# Editing an antibody Fv against a DUF5640 protein

The target was a DUF5640 domain-containing protein from an unclassified Oribacterium.

Target sequence: MEDLEGLWSIDEITSYRFKKNGTGALVLPEHSYSFTYTLEEDILEMDFEKEKLRDSTFKVSVVDGVMNLQCLDEFFENEFVLEKSED

Starting Fv, numbered sequentially along each chain: VH: EVQLQQSGPELVKPGASVKISCKASGYTLLFQTINWVKQSHGKNLEWIGLILPFVDFIRYNQKFKGKATLTVDKSSRTAYMELLSLTSEDSAVYYCARPFLLGKNSQVWGAGTTVTVSS VL: DIQMTQTTSSLSASLGDRVTISCRASQDINRKLHWYQQKPDGTVNLLIFYASRLASGVPSRFSGSGSGTDYSLTISNLEQEDIATYFCQQFNKYTLTFGGGTKLEIK

All structures and changes in binding here were predicted by computer rather than measured.

Step 1. Heavy-chain V55→L was paired with light-chain R53→N. The valine had rested against target Y33 and L53, and the arginine had formed a salt bridge with target E83. The pair was predicted to destabilize the complex greatly and was dropped. The leucine touched target L26 and Y33, while the short, neutral asparagine found no lasting partner. Losing the charge pair was a plausible cause, though neither edit was tested alone.

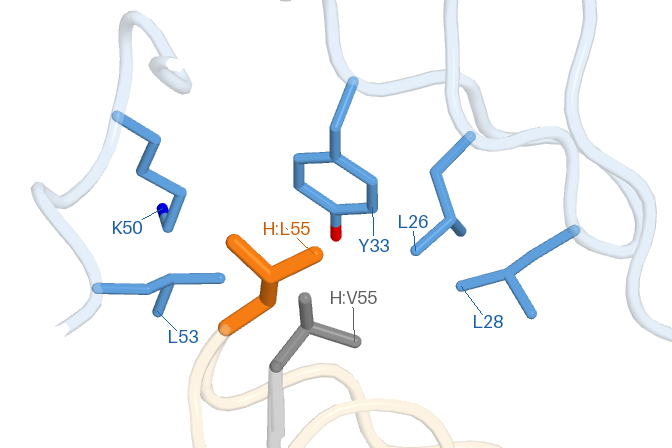
Heavy-chain V55→L, with the old side chain gray, the new one orange, and target residues including L26, Y33 and L53 blue. Each close-up shows one of several predicted models, with close polar atoms joined by dashes; only those that persist from model to model count as bonds in the text.

Step 2. Heavy-chain F54→P replaced a ring lying against target L26, F48 and R54, while light-chain R53→N again replaced the partner of target E83. A large destabilization was predicted, so the parent sequence stayed. Proline reached only target L53, and the salt bridge disappeared. Either loss could have been responsible.

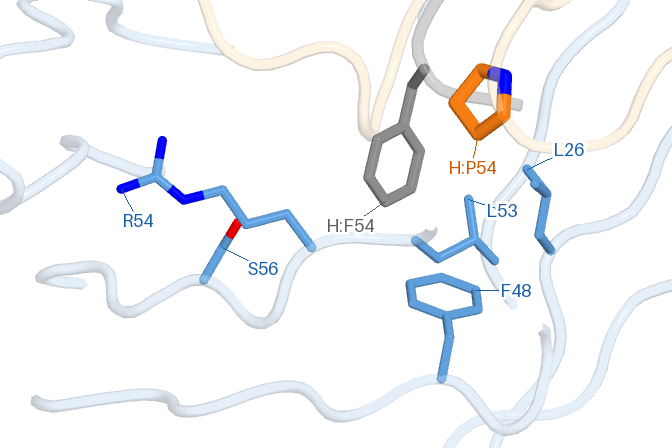
Heavy-chain F54→P among target L26, F48, L53 and R54.

Step 3. Heavy-chain L52→V shortened a side chain that touched target L28. The edit was predicted to destabilize the complex and was set aside. Valine still met target L28, but other contacts lapsed, including that of heavy-chain F57 with target I13. Leucine's length may have supported the surrounding packing.

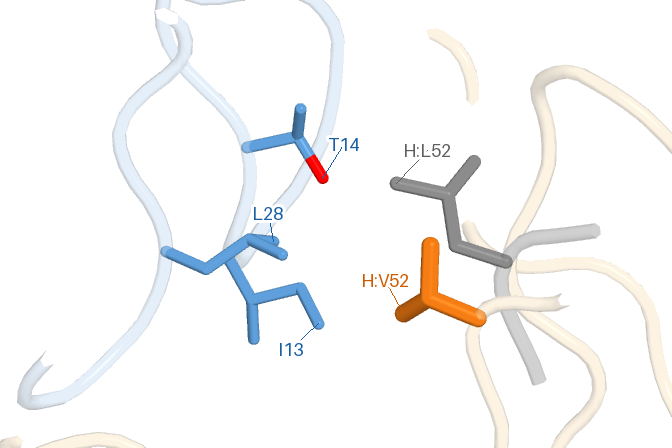
Heavy-chain L52→V near target I13, T14 and L28.

Step 4. Heavy-chain F31→Y added a hydroxyl to a CDR-H1 ring nestled against target F58, C71 and F80. This was predicted to stabilize the complex, and it entered the parent sequence. Tyrosine stayed against target F58 and F80 and formed a hydrogen bond with target S56. It probably suited a hydrophobic patch with a polar partner at its edge.

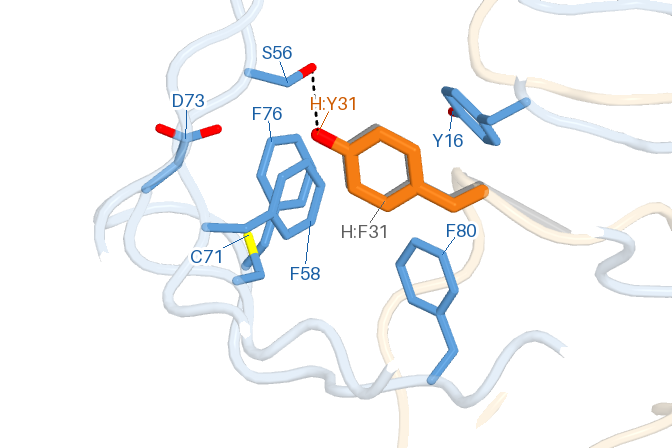
Heavy-chain F31→Y beside target S56, F58, C71 and F80.

Step 5. Heavy-chain F57→L came with light-chain F91→Y. The heavy-chain ring had spanned target I13, L28, P29 and H31, and the light-chain ring had leaned on target E12. Together the edits were predicted to destabilize the complex severely, and neither was kept. The leucine only grazed target I13, and the tyrosine hardly met target E12. Thinner packing at either site could have explained the result.

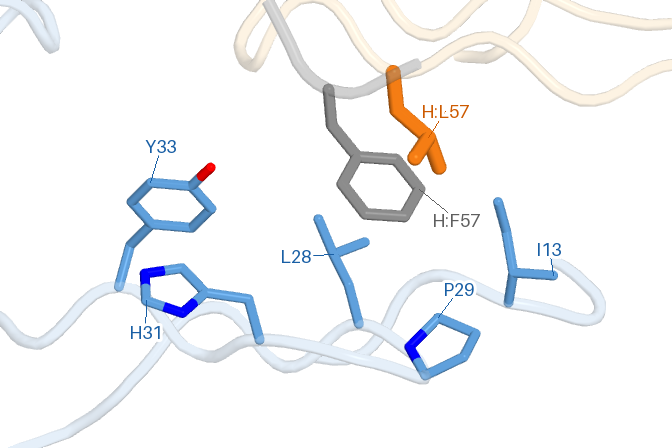
Heavy-chain F57→L with target I13, L28, P29 and H31.

Step 6. Heavy-chain Y31→V replaced the tyrosine that bonded to target S56 and touched target F58 and F80. The prediction was a much less stable complex, so tyrosine remained. Valine retained only target F80. Taken with step 4, this suggested that the site rewarded an aromatic ring's reach, with the hydroxyl adding a further benefit.

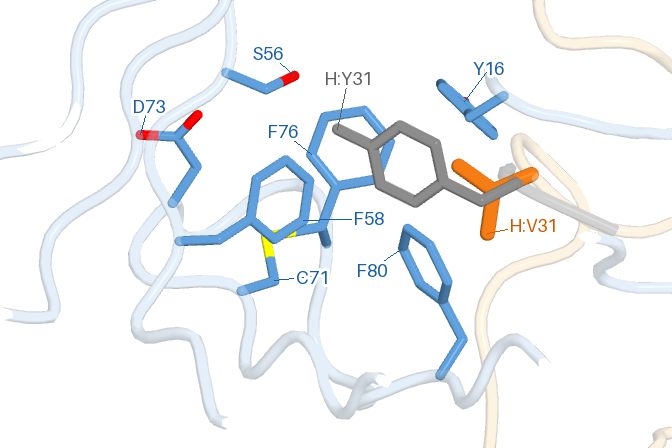
Heavy-chain Y31→V beside target S56, F58 and F80.

Step 7. Heavy-chain G103→K put a long, positive side chain in CDR-H3, where glycine had just brushed target V81. The edit was predicted to stabilize the complex and was carried forward. Lysine had no persistent target contact to explain this. Elsewhere, hydrogen bonds appeared between the heavy-chain G26 backbone and target N78, and between heavy-chain Q32 and the target I10 backbone. A changed loop shape or attraction to the acidic target may have contributed.

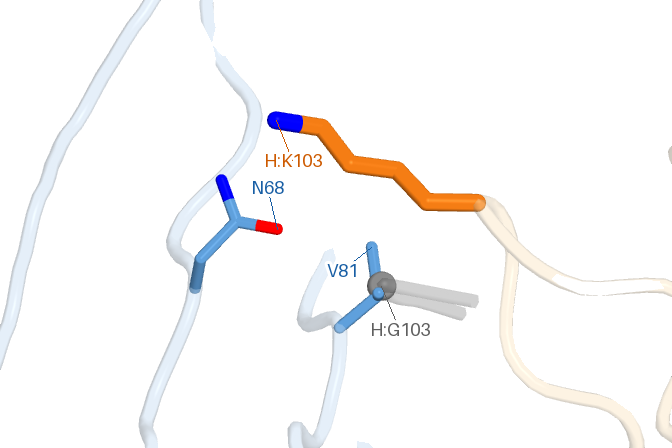
Heavy-chain G103→K near target N68 and V81, with the old binder laid onto the new pose.

Step 8. Heavy-chain F57→Y and K104→E were made together. The phenylalanine had covered target I13, L28 and P29, while the lysine had scarcely reached target E77. Predicted to stabilize the complex, both edits joined the parent sequence. Tyrosine kept the ring's contacts, touched target H31 and hydrogen-bonded to target E30, whereas glutamate only skimmed target N78. The tyrosine offered the more visible explanation, but its effect could not be separated from the charge reversal.

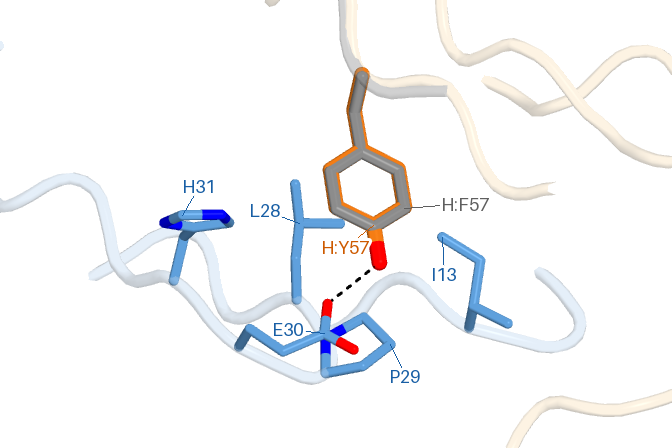
Heavy-chain F57→Y with target I13, L28, P29, E30 and H31.

Step 9. Heavy-chain L101→N exchanged a leucine lying against target F80 for a polar residue of similar size. It was predicted to destabilize the complex sharply and was discarded. Asparagine made no stable contact, and heavy-chain Q32 also lost its hold on target F80. New hydrogen bonds elsewhere apparently failed to make up for the lost packing around that ring.

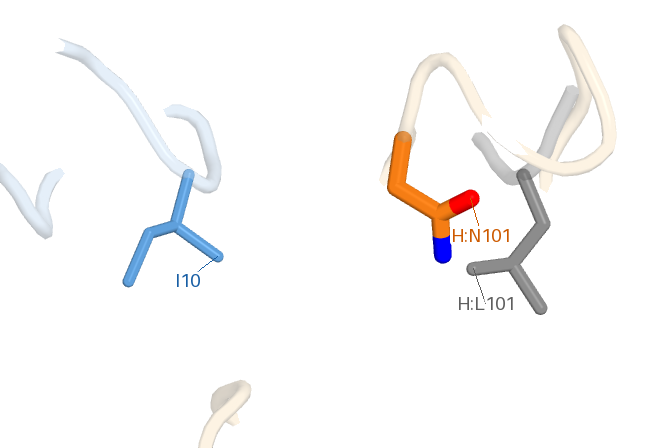
Heavy-chain L101→N near target I10, with the old binder superimposed on the new pose.

Step 10. Heavy-chain F100→I swapped a ring touching target V81 for a branched aliphatic side chain. The complex was predicted to be destabilized, and the parent sequence stood. Isoleucine made only glancing contact with target E12, and the bond between heavy-chain Y57 and target E30 was lost. Hydrophobicity alone seemed insufficient without the ring's size and shape.

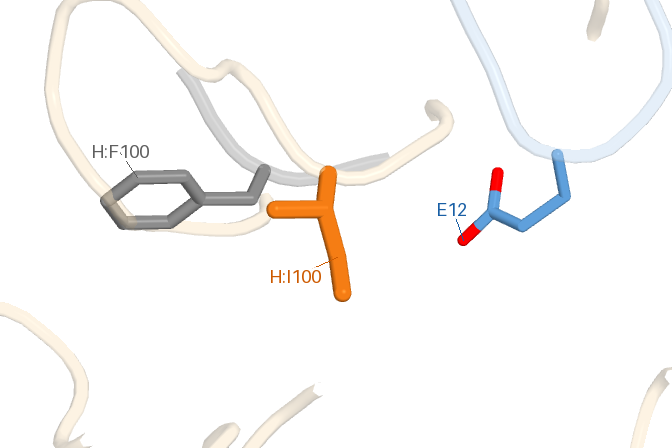
Heavy-chain F100→I near target E12, with the old binder overlaid on the new pose.

Step 11. Heavy-chain F54→L replaced the ring seated against target L26, F48 and R54. This edit was predicted to destabilize the complex strongly and was not retained. Leucine merely brushed target Y16, L26 and L53. As with proline in step 2, a smaller nonaromatic residue appeared unable to fill the site, and here no second edit clouded the comparison.

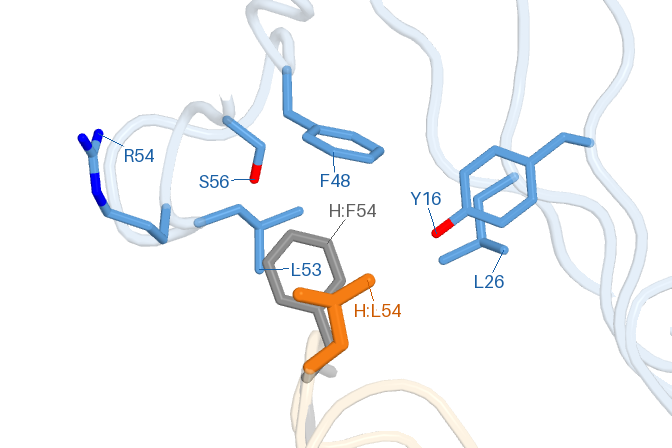
Heavy-chain F54→L among target Y16, L26, F48, L53 and R54.

Step 12. Heavy-chain K103→A trimmed a lysine that had only faint contact with target E79. Destabilization was predicted, so lysine stayed. Alanine hardly reached target E83, and hydrogen bonds from the heavy-chain T28 backbone to target N78 and from heavy-chain Q32 to target I10 vanished. Lysine's advantage over both glycine and alanine was therefore probably indirect.

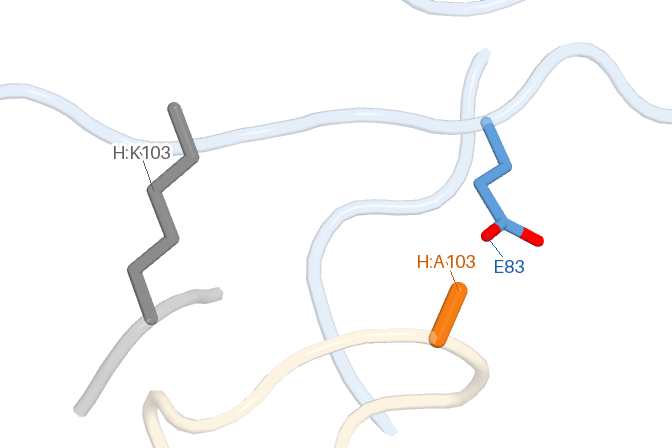
Heavy-chain K103→A near target E83, with the old binder placed onto the new pose.

Step 13. Heavy-chain F100→I and L101→N were combined, replacing residues that had met target V81 and F80, respectively. The combination was predicted to destabilize the complex and was left behind. Isoleucine had no lasting contact, and asparagine only grazed target V81, so lost packing was again the likely cause. The penalty was milder than for L101→N alone, which the contacts did not clearly explain.

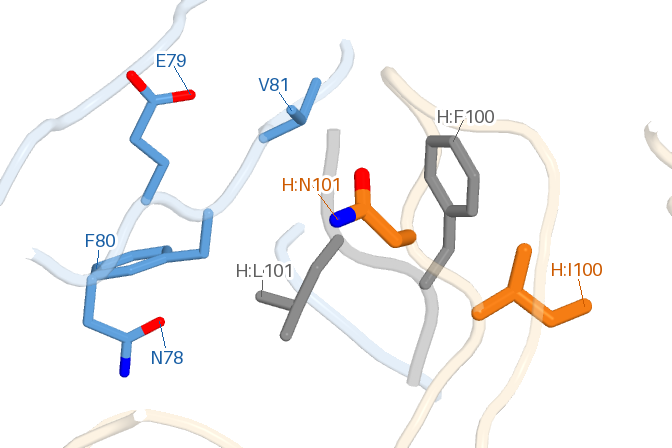
Heavy-chain F100→I and L101→N alongside target N78, E79, F80 and V81.

Step 14. Heavy-chain T28→A altered a residue that touched target E74 and bonded through its backbone to target N78. The change was predicted to destabilize the complex, and threonine was kept. Alanine lost both interactions and lay against target F80 instead. The threonine side chain may have helped position its own backbone for bonding.

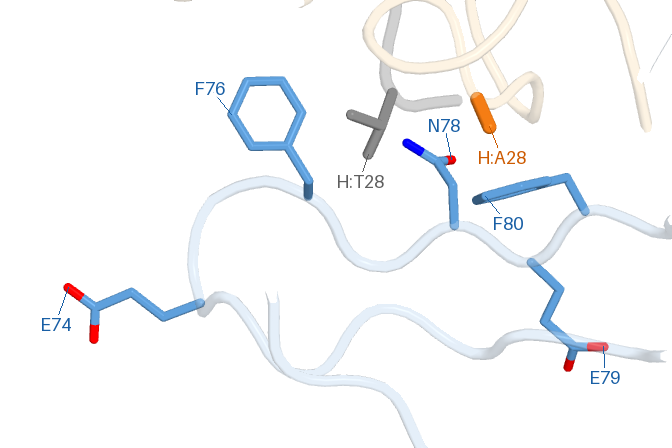
Heavy-chain T28→A near target E74, N78 and F80.

Step 15. Heavy-chain T33→A replaced a threonine that hydrogen-bonded to target D11 through both side chain and backbone, and fitted against target D11 and I13. A major destabilization of the complex was predicted, leaving the parent sequence unchanged. Alanine held no consistent contact, the binding pose shifted, and heavy-chain Y31 parted from target F58. The small polar threonine probably helped anchor the whole loop.

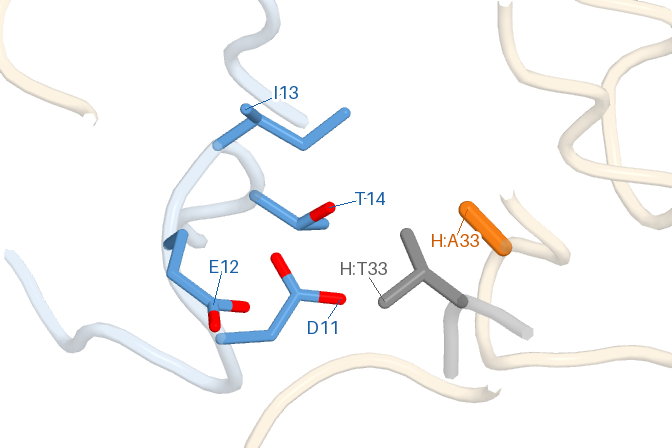
Heavy-chain T33→A beside target D11, E12, I13 and T14.

Step 16. Light-chain Y94→F removed the hydroxyl from a CDR-L3 ring resting on target I13 and P29. It was predicted to destabilize the complex greatly and was rejected. Phenylalanine kept target P29 but lost I13. The hydroxyl may have helped seat the ring, although it had shown no hydrogen bond to the target, and the contacts only partly explained so large an effect.

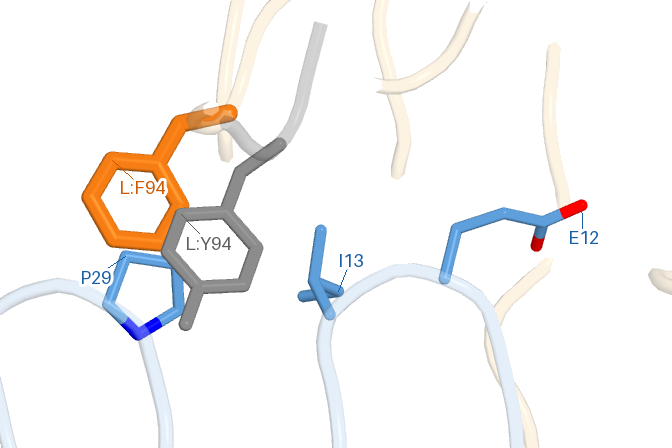
Light-chain Y94→F with target E12, I13 and P29.

The best design was the parent sequence established in step 8, carrying heavy-chain F31→Y, F57→Y, G103→K and K104→E. It was predicted to form a far more stable complex than the starting Fv, and its interface was modelled with confidence.

Final sequence: VH: EVQLQQSGPELVKPGASVKISCKASGYTLLYQTINWVKQSHGKNLEWIGLILPFVDYIRYNQKFKGKATLTVDKSSRTAYMELLSLTSEDSAVYYCARPFLLKENSQVWGAGTTVTVSS VL: DIQMTQTTSSLSASLGDRVTISCRASQDINRKLHWYQQKPDGTVNLLIFYASRLASGVPSRFSGSGSGTDYSLTISNLEQEDIATYFCQQFNKYTLTFGGGTKLEIK

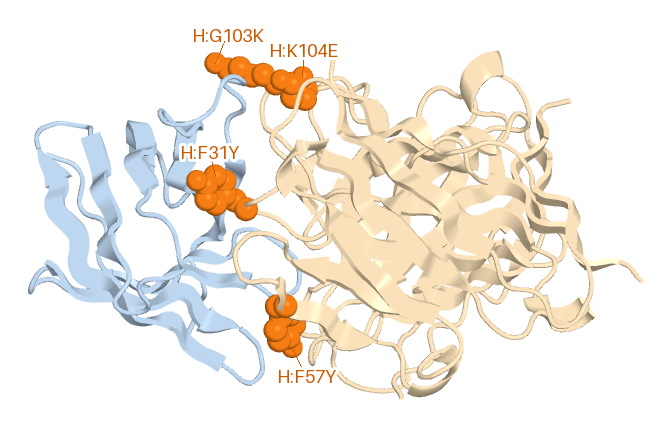
The whole final complex, with the target pale blue, the binder pale orange and the side chains that differ from the start as orange spheres.

Against this target, the predictions favored an interface carried mainly by the heavy chain, with aromatic rings on hydrophobic patches. Heavy-chain position 31 preferred tyrosine, which covered target F58 and F80 while bonding to S56, and heavy-chain position 54 preferred phenylalanine against target L26, F48 and R54. Heavy-chain F100 and L101 suited target V81 and F80, heavy-chain L52 suited target L28, and light-chain Y94 suited target I13 and P29.

Among polar residues, the predictions favored heavy-chain T33 at target D11, heavy-chain T28 near target E74 and N78, and lysine at heavy-chain position 103 despite its scant direct contact. Heavy-chain Y57 at target E30, heavy-chain E104 and the salt bridge from light-chain R53 to target E83 had support only from paired edits. The changes to avoid were shrinking the packed side chains, making heavy-chain position 101 polar, and stripping the hydroxyls from these threonines and tyrosines.